The surface that the binder covers on the DUF4440 domain-containing protein of Candidatus Koribacter versatilis consists of largely nonpolar strands bordered by helices and loops. The binder, a nanobody, meets it with all three CDR loops.

Target sequence: MSSVEDEIRRVEERLRIAQLHCDPKVLDQLLDERMLLLSDGQPYFAKARIMEMYAPHAGPHLKSIHWRDSKIINFGTAAIVICRGEYISDQFNISLEFMRFWLHKGGQWKLIAGTISQPTTD

Starting nanobody: QVQLVESGGGSVQAGGSLRLSCAASGSIFRIIVVGWYRQAPGKQRELVAAIYLNGTTKYADFVKGRFTISRDNAKNTVYLQMNSLKPEDTAVYYCKASKLLGDVGPLVYDYWGQGTQVTVSS

The two are predicted to dock like this:
Amino acid sequence: MSSVEDEIRRVEERLRIAQLHCDPKVLDQLLDERMLLLSDGQPYFAKARIMEMYAPHAGPHLKSIHWRDSKIINFGTAAIVICRGEYISDQFNISLEFMRFWLHKGGQWKLIAGTISQPTTD
Amino acid sequence: QVQLVESGGGSVQAGGSLRLSCAASGSIFRIIVVGWYRQAPGKQRELVAAIYLNGTTKYADFVKGRFTISRDNAKNTVYLQMNSLKPEDTAVYYCKASKLLGDVGPLVYDYWGQGTQVTVSS
């Protein structure tokens, strides 16, 4: 029997790999149809726009992505993940702070919302 | 929110030089590339030069060594030094800054300046 935390770790890894390999099929499976991504307050991005931006050649070529210091807050059929995401390419290395909201629906975990912000310094 | 202010445009005779400036302000911590684009009447906007966060540069083929992109991190300003100007360089020049979205993909959100006119007379 998998714990909620184990299931969330698995979908978080699927998200990381889908981004790194630019795999829109896996991303489409993970994103809820009504999901909303908030970047620096405004503007926001609905799933349709996110999927459109995922077109071939859309973004910078990445060498690696890492989820660091992940914290999972378990609500049973929902979970919140907070982590620092590191994005590494030949042209830049950047850290971002993420909050992701997962909902268990229809037998699977769906990403229903997220926020992106500048990391706080320790 | 990122704001871009272009300056340095104007009129010059063929063979002359101009230096364009693009000063960035606001939430710039994840700008991964700044580029100069130009658009002549009736033509599509085209890349002229770009500089990445790590200092790597890219130039369009038509530049042929005549232009140099650089940046001053203390002033959050990117420059385009344009030498050996030709009448065909006449266009509106735009600064674009690309901000990494992250979280769900290696996606970017672009910010544009209002443009500065460059006119090269024969």

All structures and binding outcomes here come from computation, and none is measured. Residues are numbered sequentially along each chain, not by an antibody scheme. Substitutions always belong to the binder, and target residues are identified as such. Each mutant is built on, and compared with, the best design so far, called the reference.

## Mutant 1: R30F and I32D

In CDR1, R30 hydrogen-bonds to target S39 and forms a salt bridge with target D40, while I32 rests on target P60 and F92. Carrying R30F and I32D, the binder is predicted to interact far more weakly than the reference. No reliable pose emerges. Removing a charge pair and placing a carboxylate against nonpolar residues could each be responsible.

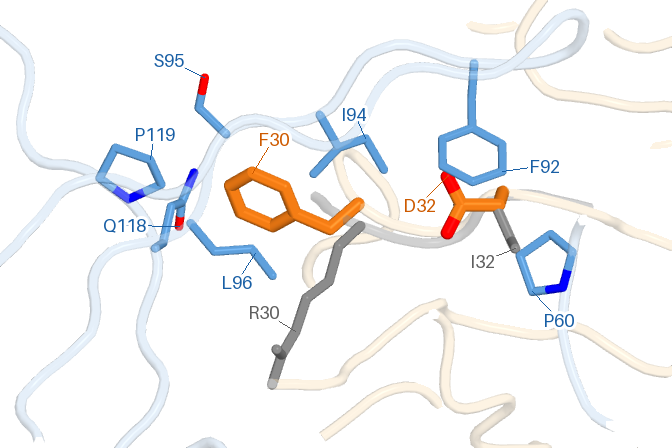
R30F and I32D overlaid on the earlier pose near target P60, F92 and L96, with old side chains gray, new ones orange and target residues blue. Dashes in these pictures mark polar contacts in a single prediction; the text goes by what most predictions agree on, which may be fewer bonds.

## Mutant 2: D103F and V104L

In CDR3, D103 pairs with target R100 amid nonpolar target L37, F98 and I116, and V104 touches target I50. D103F and V104L yield a predicted binder about equivalent to the reference. F103 additionally reaches target M35, L111 and G114, so better filling of this pocket may offset the lost salt bridge.

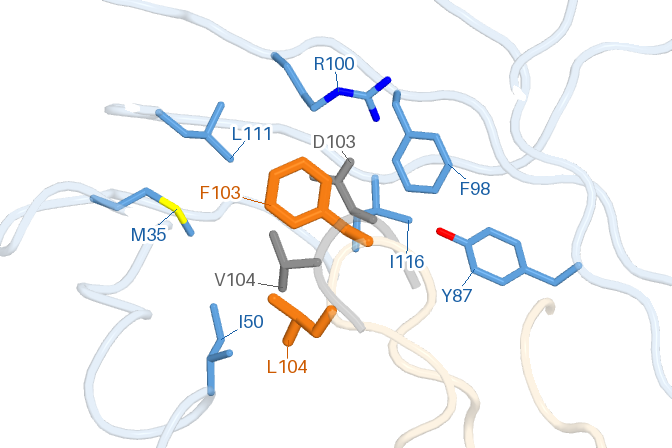
D103F and V104L with target M35, I50, F98 and R100.

## Mutant 3: N54L and L107P

N54, in CDR2, hydrogen-bonds to the backbone of target D90 and Q91; L107, in CDR3, lies against target I50, M53 and Y54. Computed against the reference, N54L with L107P is positive for binding, and both are carried forward. L54 keeps the backbone bond to target Q91 and adds target F92, while P107 retains target M53 and Y54. Proline may stiffen the loop, although neither substitution is tested alone.

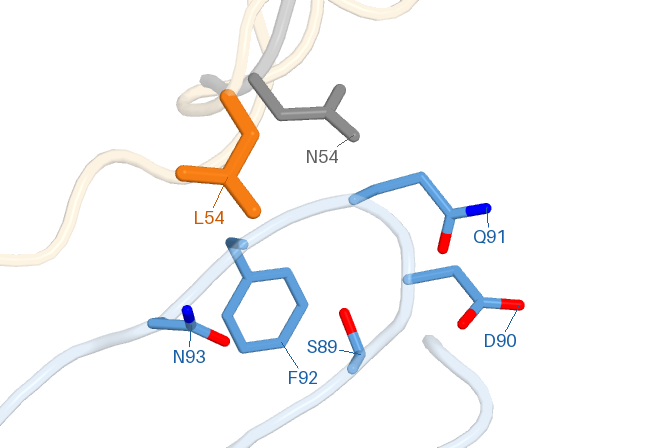
N54L beside target D90, Q91 and F92.

## Mutant 4: F29S and D103F

F29, in CDR1, covers target L96 and S117 to P119, and D103 pairs with target R100. With F29S and D103F, the modelled interaction is much weaker than that of the reference, and the binder has no dependable placement. Since mutant 2 tolerates F103, loss of the ring at 29 is the likelier cause.

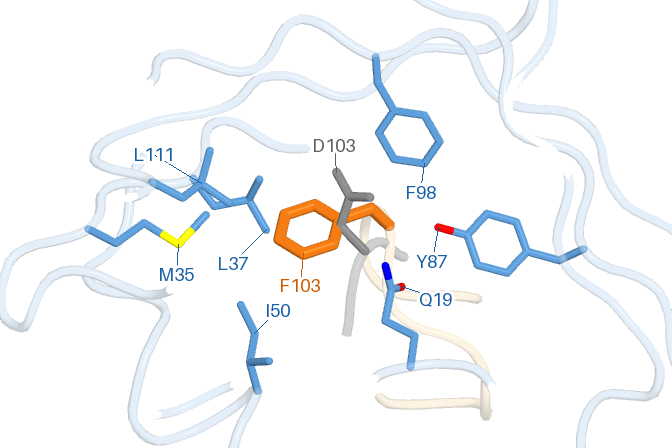
D103F among target M35, L37, F98 and L111.

## Mutant 5: V33A and L54N

V33, in CDR1, has no persistent target contact, whereas L54 touches target Q91 and F92. V33A and L54N yield a far looser predicted binder. N54 only grazes target Q91, and R30 and I32 lose target S39 and P60, respectively. These shifts suggest that V33 may support the loop from within.

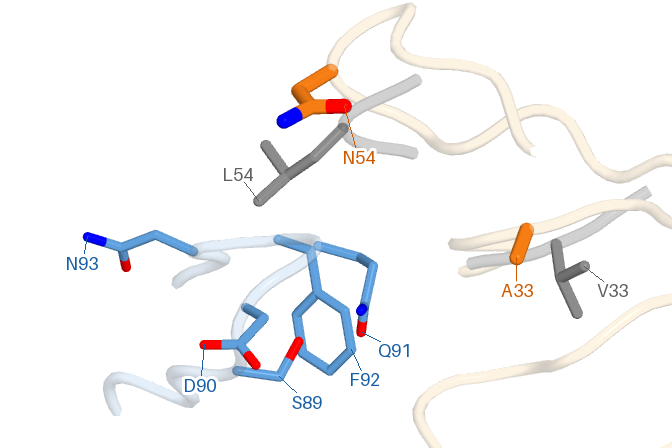
L54N and V33A, with target D90, Q91 and F92.

## Mutant 6: F29W and L100F

F29 lies on target L96 and S117 to P119; L100, in CDR3, meets target Y87 and F92. The computed effect of F29W with L100F is essentially flat for binding, so the reference stands. W29 covers much the same patch, and F100 extends to target L62, I94 and L96, but the D103 salt bridge disappears. Both sites appear to accept these larger aromatics without net benefit.

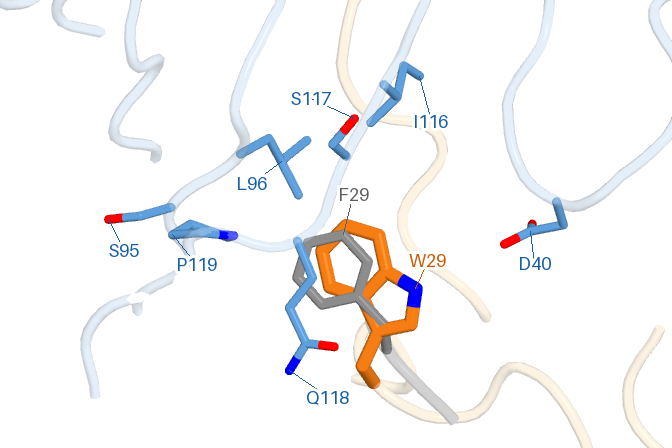
F29W against target L96, S117 and Q118.

## Mutant 7: L54N and V104S

L54 contacts target Q91 and F92, while V104 touches target I50 and bonds through its backbone to target Q19 and Y54. Carrying L54N and V104S, the binder is expected to interact far more weakly. N54 regains its bond to target D90, but S104 makes only glancing contacts. A small polar residue probably seats this part of CDR3 poorly.

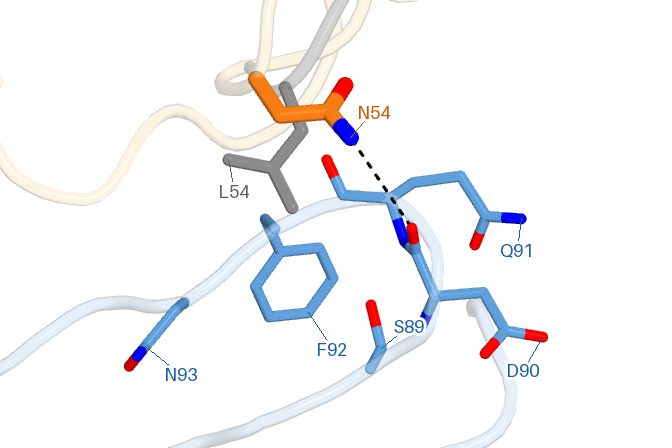
L54N alongside target D90, Q91 and F92.

## Mutant 8: D103L and Y109I

D103 sits against target F98 and pairs with target R100; Y109, also in CDR3, touches target R49. D103L and Y109I yield a tighter predicted binder, which becomes the reference. L103 keeps the backbone bonds to target Q19 and Y87 and adds target L37, G114 and I116, while I109 and neighbouring L101 meet target F45. Leucine plausibly avoids the cost of burying a charge, though the gain belongs to the pair.

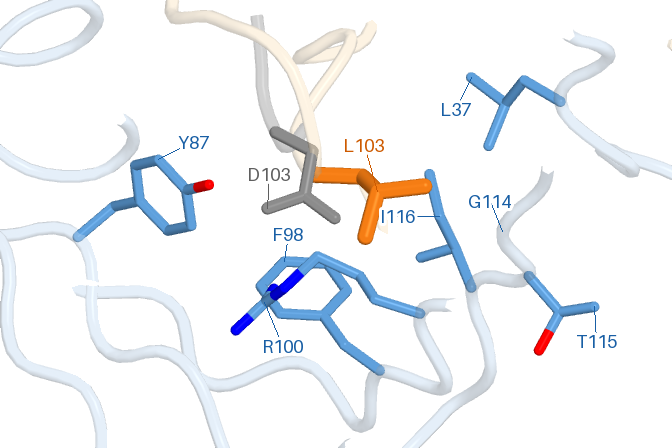
D103L among target L37, F98, R100 and I116.

## Mutant 9: F29Q and V108W

F29 covers target L96 and I116 to Q118, and V108, in CDR3, touches target P60. Relative to the reference, F29Q with V108W is computed to be strongly negative for binding, with no trustworthy pose. This echoes the earlier polar replacement of F29, although tryptophan might also crowd target P60.

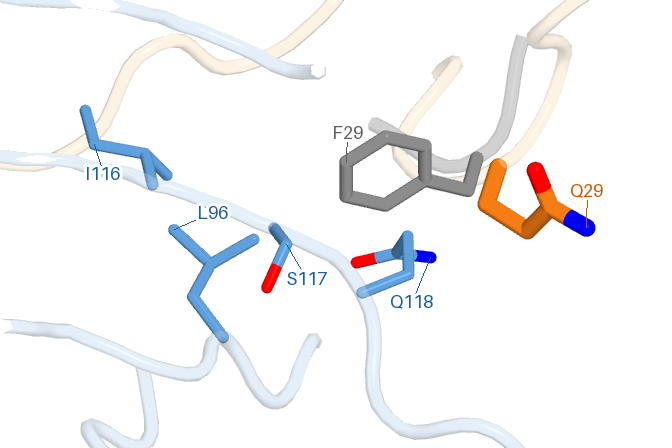
F29Q near target L96, I116 and Q118.

## Mutant 10: L53F and L100R

L53, in CDR2, and L100 both touch target F92, and L100 also meets target Y87. With L53F and L100R, the predicted interaction is far weaker, and no convincing complex forms. Arginine would bring charge into a nonpolar patch, but extra bulk at 53 may contribute.

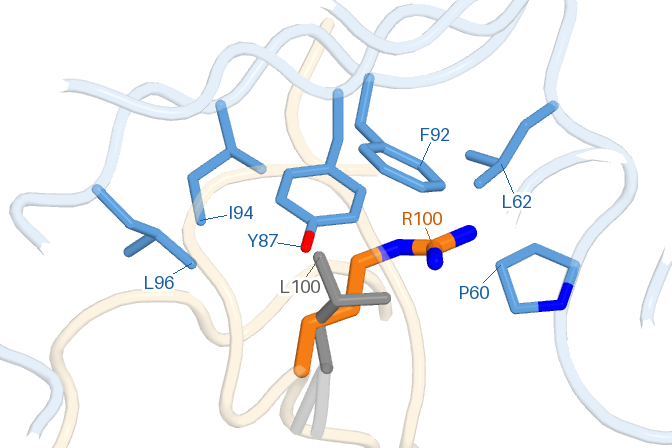
L100R overlaid on the earlier pose near target Y87, F92 and L96.

## Mutant 11: T56S and L103V

T56, in CDR2, makes no lasting target contact, while L103 fills the pocket from target L37 to R100 and G114. T56S and L103V yield a much looser binder in the model. S56 brushes target Q91; V103 loses target R100, G114 and the backbone bond to target Y87. Valine seems too short for the pocket.

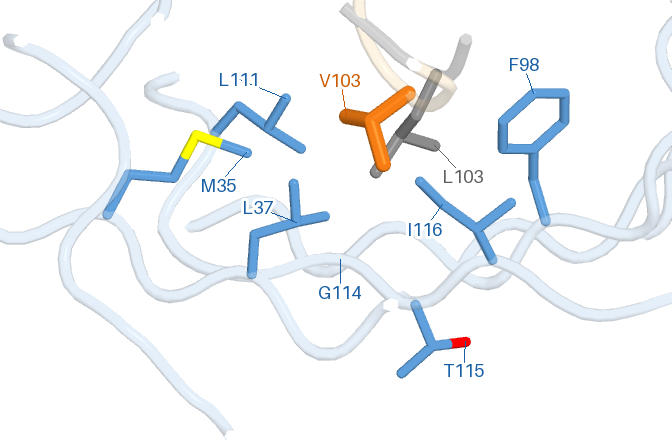
L103V with target L37, F98 and I116.

## Mutant 12: L103F and P107Y

L103 occupies the pocket at target F98, and P107 rests on target M53 and Y54. The computed result of L103F with P107Y is negative for binding. F103 again reaches target M35 and L111, but Y107 trades target M53 for A58 and G59, and binder K99 loses its salt bridge to target D40. Either larger ring could be displacing CDR3.

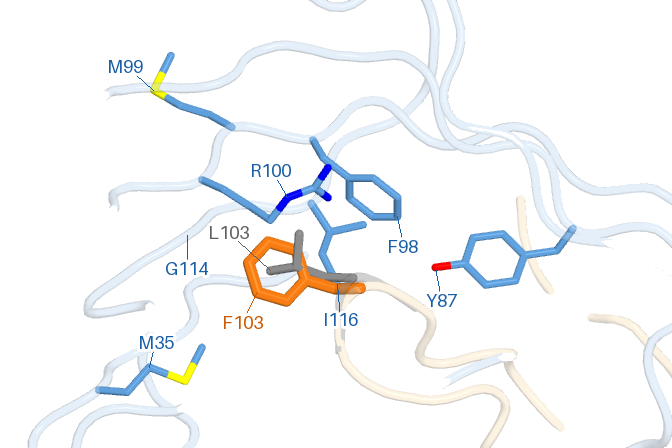
L103F among target M35, F98, R100 and I116.

## Mutant 13: L54N and T56S

L54 touches target Q91 and F92, and T56 has no regular partner. Carrying L54N and T56S, the binder is predicted to interact more strongly and becomes the reference. N54 restores the hydrogen bond to the backbone of target D90, while S56 only skims target Q91. Both appear earlier in much poorer mutants, which points to their partners there (V33A, V104S and L103V), although the background also differs for L54N.

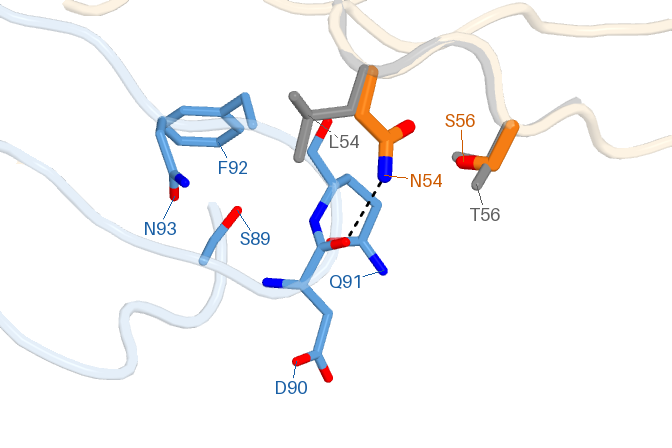
L54N and T56S beside target D90, Q91 and F92.

## Mutant 14: R30E and P106D

R30 engages target S39 and D40; P106, in CDR3, nestles against target Q19, Y54 and L62. R30E and P106D yield a far looser predicted binder, whose position is unresolved. Glutamate would likely repel target D40, and aspartate replaces a rigid nonpolar ring with a charge.

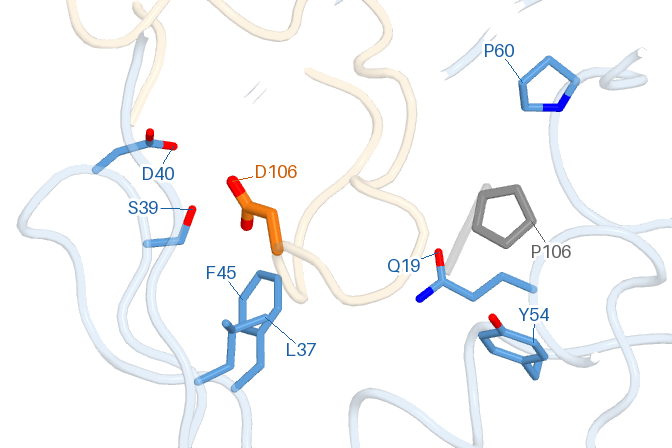
P106D overlaid on the earlier pose near target Q19, Y54 and P60.

## Mutant 15: R30F and L103I

R30 pairs with target D40, and L103 lies among target L37, F98 and I116. Computed against the reference, R30F with L103I is strongly negative for binding and gives no reliable pose. Phenylalanine cannot form the salt bridge, and isoleucine, branched near the backbone like valine, may fit the pocket poorly.

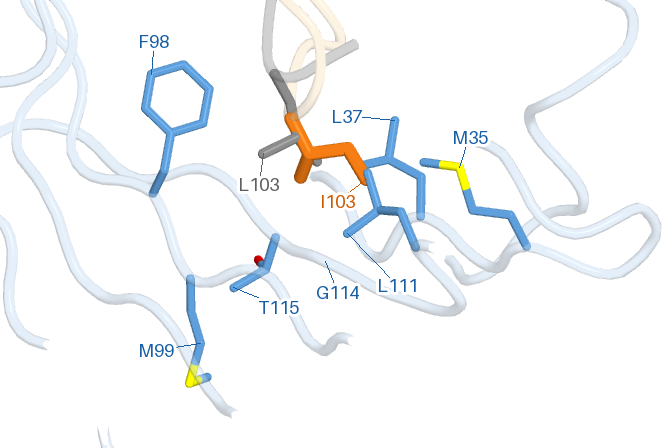
L103I near target L37, F98 and G114.

## Mutant 16: Y52W and L103S

Y52, in CDR2, leans on target Q91, while L103 spans the pocket from target L37 to G114. With Y52W and L103S, the expected interaction is weaker than that of the reference. W52 adds target F92; S103 keeps its backbone bonds but loses target L37, R100, G114 and T115. Underfilling is the likely cost, and the retained bonds may explain why the decline is milder than with valine.

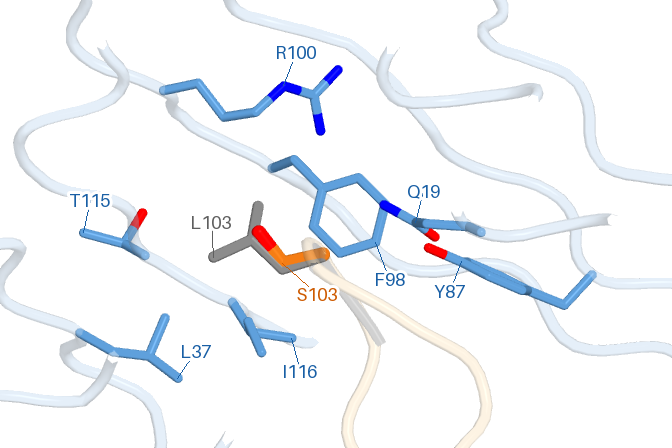
L103S with target Q19, Y87, F98 and I116.

## Mutant 17: R30V and S56H

R30 binds target S39 and D40, whereas S56 scarcely reaches target Q91. R30V and S56H yield a much looser modelled binder, with no credible pose. Every mutant lacking R30 behaves this way, which implicates the arginine, although none changes it alone.

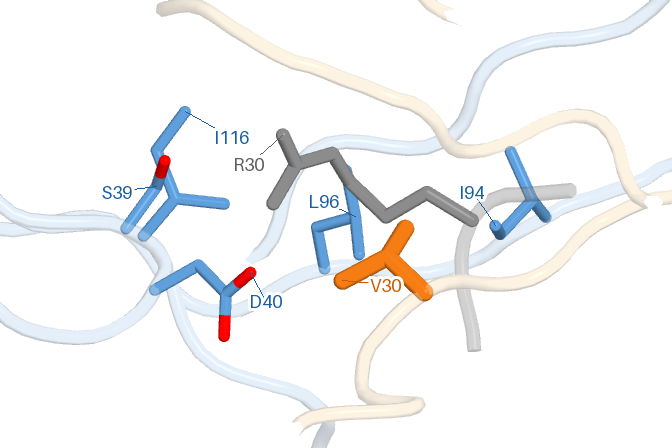
R30V near target S39, D40 and L96.

## Mutant 18: L53Q and L100W

L53 touches target F92, and L100 meets target P60, Y87 and F92. The computed outcome of L53Q with L100W is strongly negative for binding. Q53 gains a bond to the backbone of target N93, while W100 leaves target P60 and F92 for I94 and L96. Contacts of F29, L103 and P106 also slip, suggesting that tryptophan may disturb the seating of the loops.

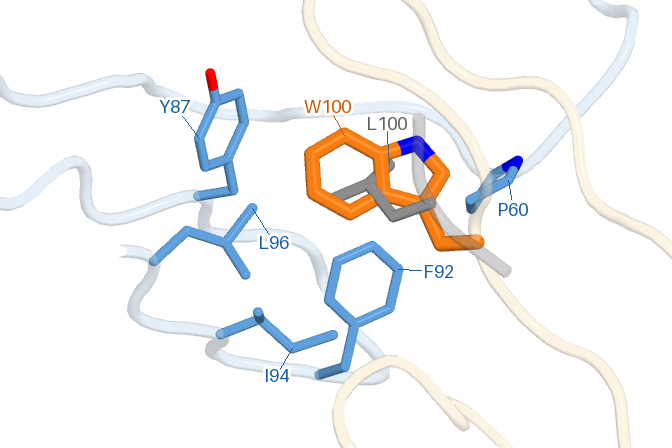
L100W among target Y87, F92, I94 and L96.

## What the target asks of a binder

The best design is mutant 13, which differs from the start by T56S, D103L, L107P and Y109I. Its predicted binding is far better, and its interface is modelled with confidence.

Final nanobody: QVQLVESGGGSVQAGGSLRLSCAASGSIFRIIVVGWYRQAPGKQRELVAAIYLNGSTKYADFVKGRFTISRDNAKNTVYLQMNSLKPEDTAVYYCKASKLLGLVGPPVIDYWGQGTQVTVSS

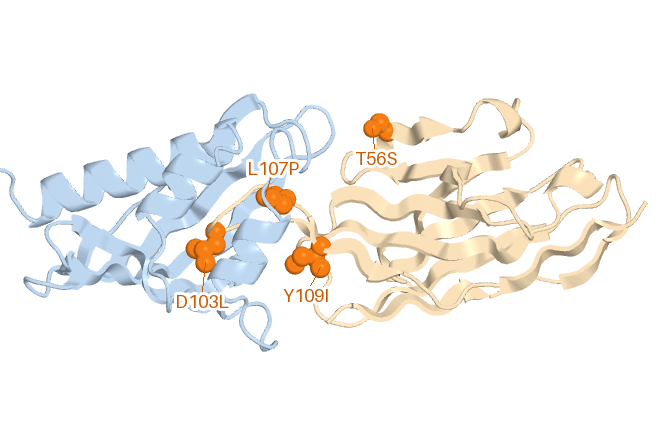
The final complex, with the target pale blue, the binder pale orange and the side chains that differ from the start as orange spheres.

Because substitutions come in pairs, preferences at single positions remain inferences. In CDR1, the predictions favor an aromatic residue at 29 over target L96 and I116, and arginine at 30 facing target S39 and D40. In CDR2, they favor leucine at 53 against target F92, and N54 with S56 beside target D90 and Q91, although leucine also serves at 54.

In CDR3, they favor leucine at 103, filling the pocket of target L37, F98 and I116 while its backbone bonds to target Q19 and Y87. Around it belong nonpolar residues: leucine or phenylalanine at 100, valine or leucine at 104, prolines at 106 and 107 against target Y54, and isoleucine at 109 on target F45. The predictions argue against replacing R30, shrinking V33, putting polar or charged residues at 29, 32, 100, 104 or 106, using small or β-branched residues at 103, and placing tryptophan at 100 or 108.